Biochemist: The target is a fluoroacetyl-CoA-specific thioesterase-like domain-containing protein from Chloroflexota.

Its sequence is: MPEITTGLTATRHLVVEGAALYSPTGQSEHSVLSSPAMIMEMEQASVDAVRDQLSDGETTVGFHVDVKHIAPAPAGKQVVTTATLIEITGKKLKFQVDTHCGDVLVGTGFHRRAIIRL

The starting minibinder is: MTLEEFFKIADYDSVEVLENRGDTITVRARNREETVDFFGWRFRDHLFFYAVDEPPSGGNQKLLLYPLNLR

The two are predicted to dock like this:
């Protein structure tokens, strides 16, 4: 089961609350999903997508994020983040990552990770 | 994982710490094609490294996620 192939994918769900919030106005009713929290969901989805195919003693590290945060996801809403492995070059992996709030695309782009041995 | 090891994964030949303020750090990374200064700031268990010359407009060509603890 250790073979990593393009097309591997994982999806994560997050309710926009607590530490995921950012208020652009300082008022809590204007709070939305922060960019760092969105990026961490994208990273974790990428980690999840390949976890079962890594050997014991292997992990990945994220050495490149190229994403756009293009729409707000309001406090209390659920966002869904999907990572899909689209390119493999040696130990380097490229993921397409997207975050949606319902039908609204909140963020999209690419994330690159390298397989390393602990 | 050292910063030097991490930046080599990101295709830089060398990295130099220019400033370290605890929660933030500035480094200069160099390869054959470019020299890039990265501003690093802590979010949860990572340092987020942004290229200093890029605008903070939501699109980041050189954002790196340095893990403070590998698990």
């Amino acid at each position: 089961m250790p073979e990593i192939t393009t097309g591997l994918t994982a999806t994560r769900h997050l309710v926009v609350e607590g530490a995921a919030l950012y208020s652009p106005t300082g008022q809590s009713e204007h709070s939305v999903l922060s960019s760092p929290a969105m990026i961490m969901e994208m990273e974790q989805a990428s980690v999840d997508a390949v976890r079962d195919q890594l050997s014991d003693g292997e992990t990945t590290v994220g050495f490149h994020v190229d994403v756009k945060h293009i729409a707000p996801a309001p406090a209390g809403k659920q966002v869904v983040t999907t990572a899909t492995l689209i390119e493999i070059t040696g130990k380097k992996l490229k993921f397409q990552v997207d975050t949606h709030c319902g039908d609204v695309l909140v963020g999209t782009g690419f994330h690159r990770r390298a397989i390393i041995r602990l | 994982m050292t910063l030097e090891e991490f930046f080599k994964i990101a295709d830089y030949d060398s990295v130099e710490v220019l400033e370290n303020r605890g929660d933030t750090i500035t480094v200069r990374a160099r390869n054959r094609e470019e020299t890039v200064d990265f501003f690093g700031w802590r979010f949860r268990d990572h340092l987020f490294f942004y290229a200093v010359d890029e605008p903070p407009s939501g699109g980041n060509q050189k954002l790196l996620l340095y893990p403070l603890n590998l698990r």

Every structure and binding outcome here is a prediction from a modeled interface, not a measurement.

What does F6M+R71I do to the binder?

Structural biologist: It is predicted to bind far worse than the starting design, our reference. Binder F6, in the first helix, rests against target G62 and F63, while the terminal R71 has no steady partner. The variant cannot be placed reliably on the target. Losing the ring is a plausible cause, but neither mutation is isolated.

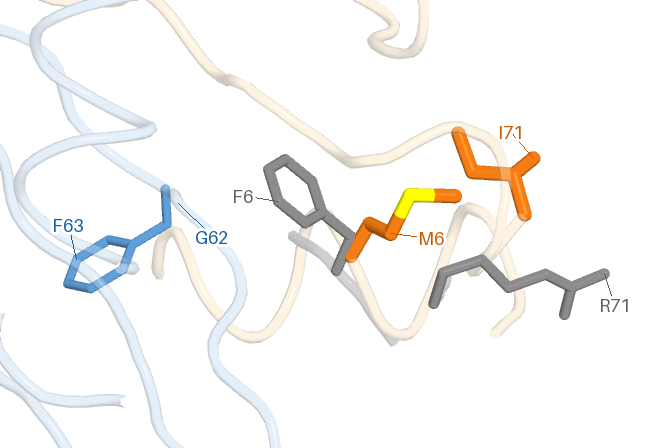
F6M+R71I near target G62 and F63, with old side chains in gray, new ones in orange and target residues in blue. Only one of the repeated predictions is pictured each time, with dashes for its possible hydrogen bonds; the text counts only contacts that most of the models share.

Biochemist: What about L65F?

Structural biologist: It is predicted to diminish binding sharply. L65, on the binder's fifth strand, nestles against target I39, E43 and V65 and makes a backbone hydrogen bond with target G62. Phenylalanine leaves the binding mode uncertain. It is also hydrophobic, so its larger, rigid ring may be the difficulty.

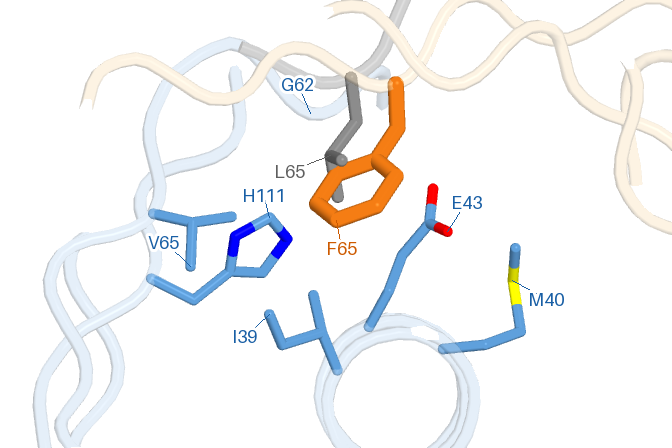
L65F with target I39, M40, E43, G62, V65 and H111.

Biochemist: How does F6H fare?

Structural biologist: It is a much poorer predicted binder, with no dependable pose. Histidine keeps a ring but adds polar nitrogens, which probably suit the surface at target G62 and F63 less well than phenylalanine's hydrocarbon face.

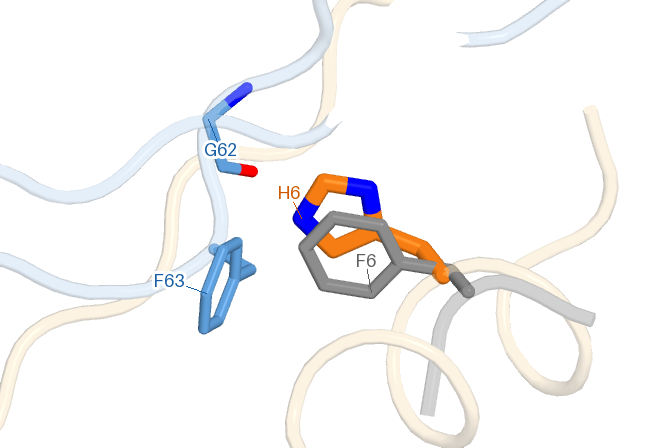
F6H beside target G62 and F63.

Biochemist: And F48M?

Structural biologist: It is predicted to bind far better, and becomes the reference. On the binder's fourth strand, F48 touches P36, I39 and M40 of a target helix. Methionine keeps the P36 and I39 contacts, and binder Q61 now reaches target S35. A flexible hydrophobic chain may let this region settle more comfortably than a ring does.

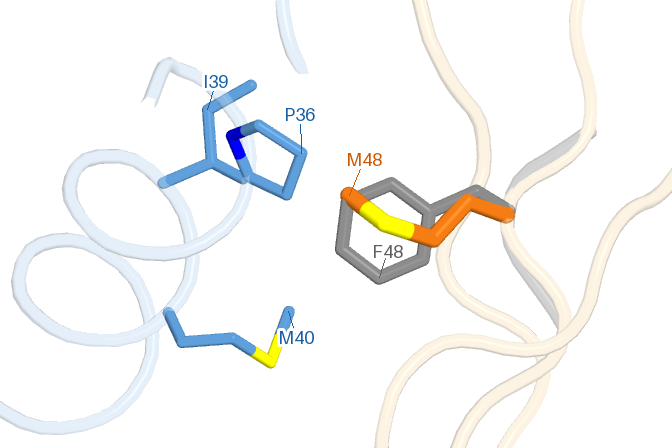
F48M with target P36, I39 and M40.

Biochemist: What happens when D53S+Q61Y is added?

Structural biologist: The pair is predicted to be very harmful. Binder loop position 53 has no steady target contact either way. On the fifth strand, Y61 retains glutamine's contacts with target S35 and I39 and its backbone bond to V67. It adds a hydrogen bond to S35 and trades packing against V67 for H69, while binder M1 loses target I116. These shifts do not readily explain so large a drop.

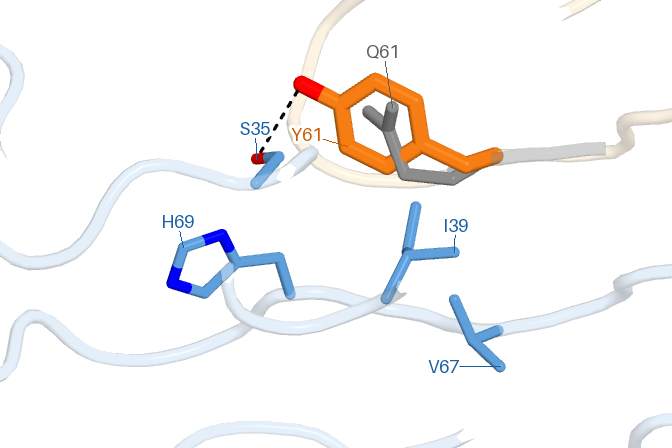
Q61Y among target S35, I39, V67 and H69.

Biochemist: How about L65S?

Structural biologist: It is predicted to bind far worse. In the reference, binder L65 touches target I39, M40, E43 and V65, whereas serine yields no convincing complex. A small polar side chain presumably leaves this largely hydrophobic site unfilled.

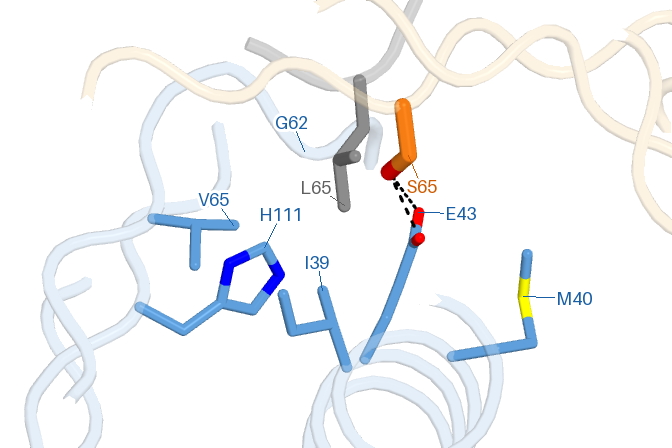
L65S with target I39, M40, E43, G62, V65 and H111.

Biochemist: What does G58D do?

Structural biologist: It is predicted to be harmless but no improvement, so the reference stays. The binder's loop glycine has no steady partner, and aspartate only grazes target H69 and I70. Binder L64 and P67 gain contacts while M1, I9 and A10 lose some, perhaps an even trade.

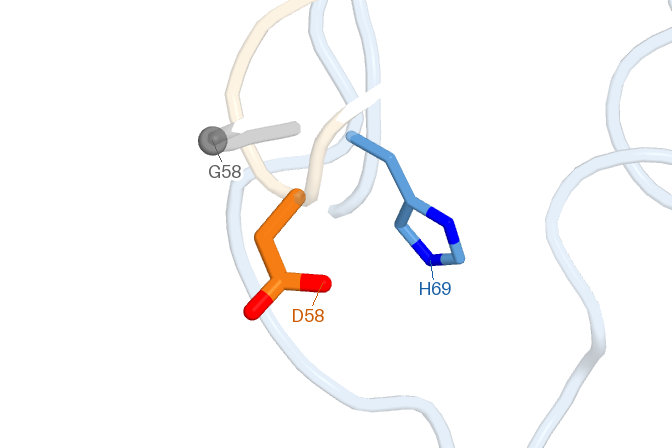
G58D near target H69.

Biochemist: And I9S+D11G?

Structural biologist: That variant is a far poorer predicted binder and has no reliable placement. In the reference, I9 of the binder's first helix lies against target V61 and F63, and its backbone hydrogen-bonds to target K92. Binder D11, in the following loop, forms a salt bridge with that lysine. A hydrophobic side chain and a charge disappear together, so either loss could be responsible.

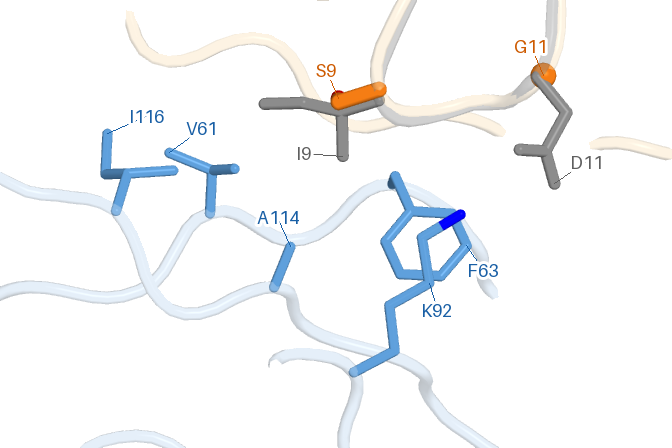
I9S+D11G laid onto the earlier design's pose, with target V61, F63, K92, A114 and I116.

Biochemist: What comes of M48I+N60G?

Structural biologist: It is predicted to diminish binding greatly. Binder M48 sits against target P36 and I39, but isoleucine only brushes P36 and M40. Binder N60, on the fifth strand, leans on target K68, which glycine merely skims. The backbone bond from binder G59 to target H69 also goes, as do the contacts of binder Q61 with target S35 and binder M1 with target I116. Branching at 48 or extra flexibility at 60 could loosen the fit.

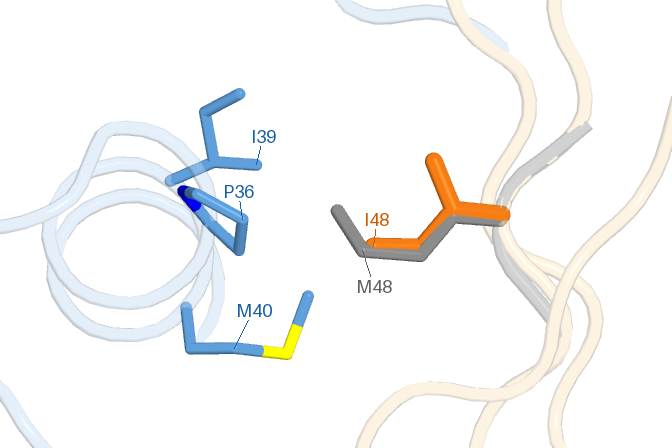
M48I with target P36, I39 and M40.

Biochemist: What about A10G+R71Y?

Structural biologist: It is predicted to bind much worse, and its pose is uncertain. Binder A10 touches target F63, while R71 has no steady partner in this reference. Glycine removes a methyl group and may destabilize the first helix, though the terminal tyrosine could also contribute.

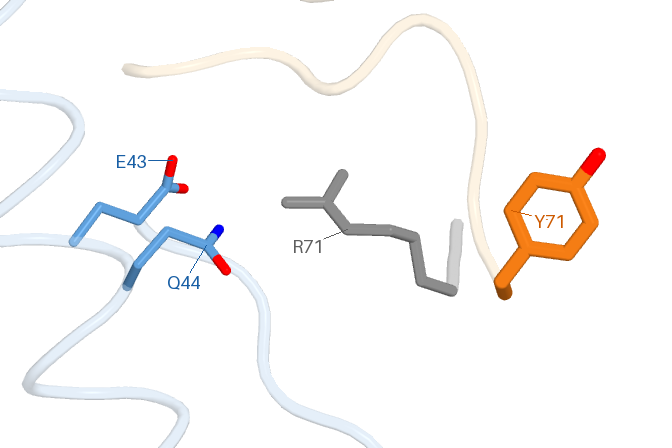
R71Y near target E43 and Q44.

Biochemist: How does R44Y turn out?

Structural biologist: It is predicted to be very harmful. R44, in a binder loop, only lightly touches target A19, A20, A37 and M40, yet tyrosine leaves no trustworthy pose. Such faint contacts do not explain the size of the effect.

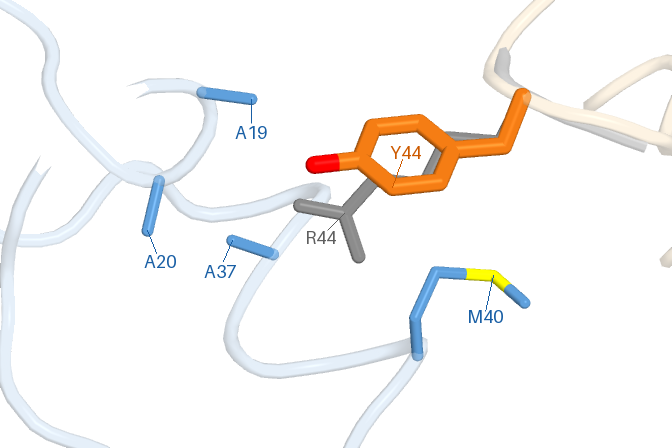
R44Y with target A19, A20, A37 and M40.

Biochemist: And E34R+Q61W?

Structural biologist: The pair is predicted to boost binding, and joins F48M in the reference. Binder position 34, on the third strand, has no steady target contact before or after. W61 keeps target S35, I39 and the backbone bond to V67, adds a hydrogen bond to S35, and shifts its packing from V67 to P36.

Elsewhere, binder M48 exchanges target I39 for M40, binder L64 and P67 gain target H64 and V61, and binder M1 and H46 lose some packing. Tryptophan's broad ring and hydrogen-bond donor may suit the start of this target helix. However, the tyrosine variant also bonds to S35, and each comes with a second mutation, so W61 cannot take sole credit.

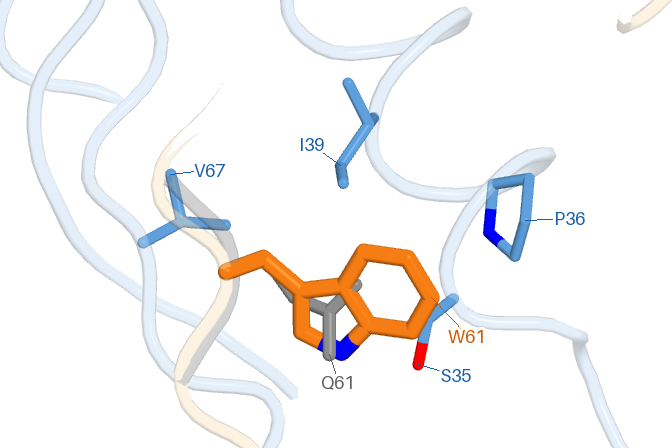
Q61W among target S35, P36, I39 and V67.

Biochemist: What does F6D do on that background?

Structural biologist: It is predicted to bind far worse. Binder F6 lies against target F63, and with aspartate no well-defined complex emerges. Burying a charge against that nonpolar ring is probably costly.

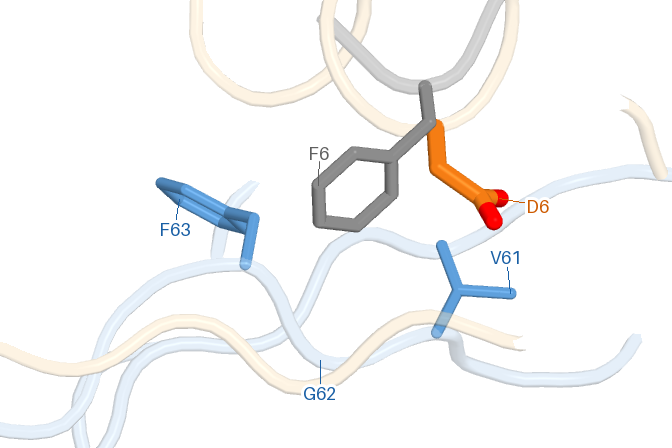
F6D beside target V61, G62 and F63.

Biochemist: How about R71Q?

Structural biologist: Predicted binding is about the same, and the reference keeps arginine. Binder R71 now forms a salt bridge with target E43 and a backbone hydrogen bond to T59, whereas glutamine just grazes target T59 and L118. That bridge seems dispensable, perhaps because chain ends are mobile and exposed to water.

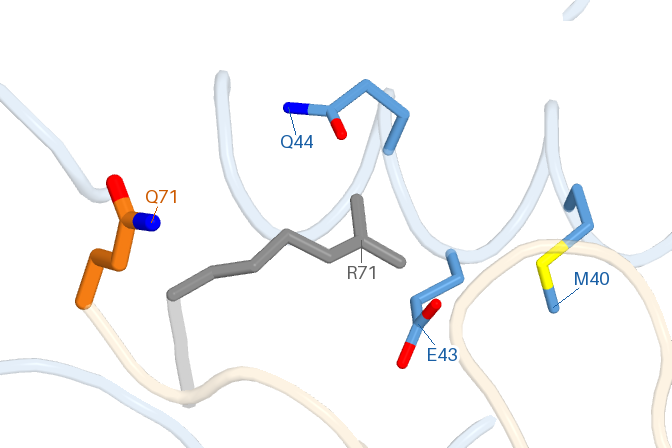
R71Q near target M40, E43 and Q44.

Biochemist: What happens with F6V+L65Y?

Structural biologist: It is a much poorer predicted binder. Valine at binder position 6 loses target F63. Binder Y65 keeps target E43 and V65, reaches G62 and H111, and hydrogen-bonds to H111 and the F63 backbone, but gives up I39 and M40. Binder M48 also loses target P36. The new bonds apparently cannot repay the lost hydrophobic packing, though each mutation's share is unknown.

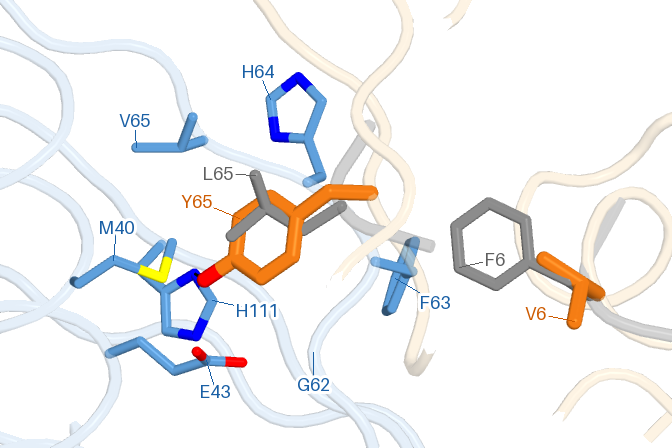
F6V+L65Y with target M40, E43, G62, F63, H64, V65 and H111.

Biochemist: And K62I?

Structural biologist: It is predicted to be neutral, and is not carried forward. Lysine and isoleucine both touch target D66 from the binder's fifth strand, suggesting that a positive charge is unnecessary here despite the acidic neighbor.

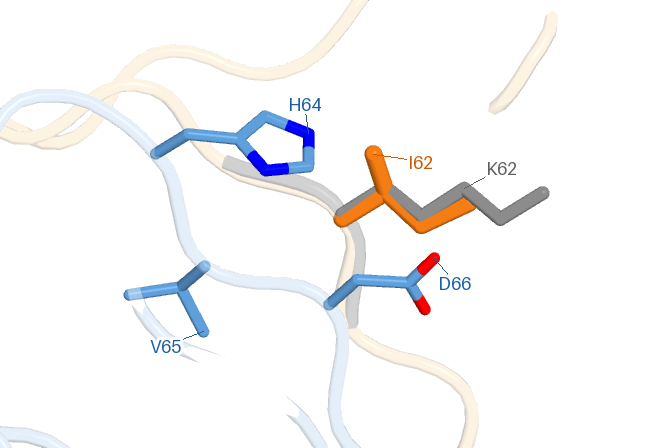
K62I alongside target H64, V65 and D66.

Biochemist: What about F6L?

Structural biologist: It is predicted to bind about as well, leaving the reference unchanged. Leucine preserves the contact with target F63, while binder I9 gains target A114 and binder L65 loses target I39. Position 6 seems not to need an aromatic ring. Shape may still matter, given the methionine and valine variants, although both carry another mutation.

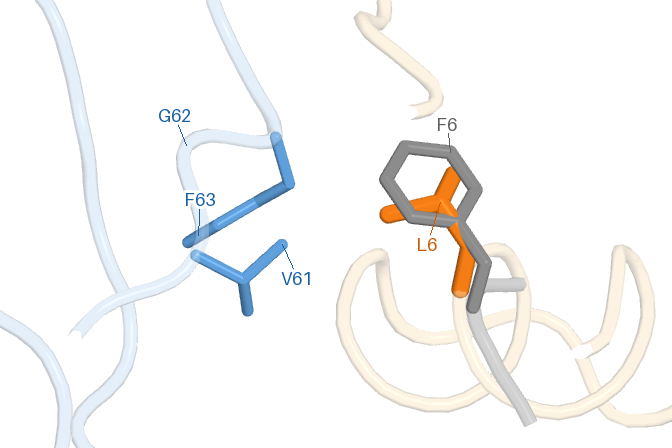
F6L beside target V61, G62 and F63.

Biochemist: Which design comes out best overall?

Structural biologist: The one carrying E34R+F48M+Q61W. It is predicted to bind far better than the starting design, and its interface is modeled with confidence.

Its sequence is: MTLEEFFKIADYDSVEVLENRGDTITVRARNRERTVDFFGWRFRDHLMFYAVDEPPSGGNWKLLLYPLNLR

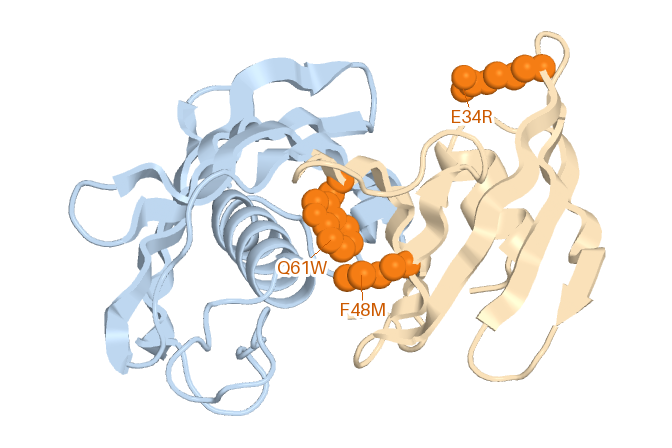
The whole final complex, with the target in pale blue, the binder in pale orange and side chains that differ from the start as orange spheres.

Biochemist: So what does this target want from a binder?

Structural biologist: The predictions favor backbone pairing along a target strand, flanked by well-fitted hydrophobic side chains. Binder G59, W61 and L63 pair with target H69, V67 and V65. Against the target helix spanning S35 to E43, the favored binder residues are flexible methionine at 48, leucine at 65 and, in company with R34, tryptophan at 61. Binder F43 adds packing there, and H46 hydrogen-bonds to target E43.

Around target F63, they favor phenylalanine or leucine at binder position 6, and keeping I9 and D11, which also engage target K92. Binder R44, which ends up bonded to the backbone of target A19, is worth retaining too, while positions 58, 62 and 71 each tolerate a substitution.

The predictions argue against polar or charged residues at binder position 6, serine or aromatic rings at 65, and tyrosine at 44. They also suggest caution with glycine at 10, 11 or 60 and with trading hydrophobic packing for extra hydrogen bonds, although that evidence comes only from paired mutations.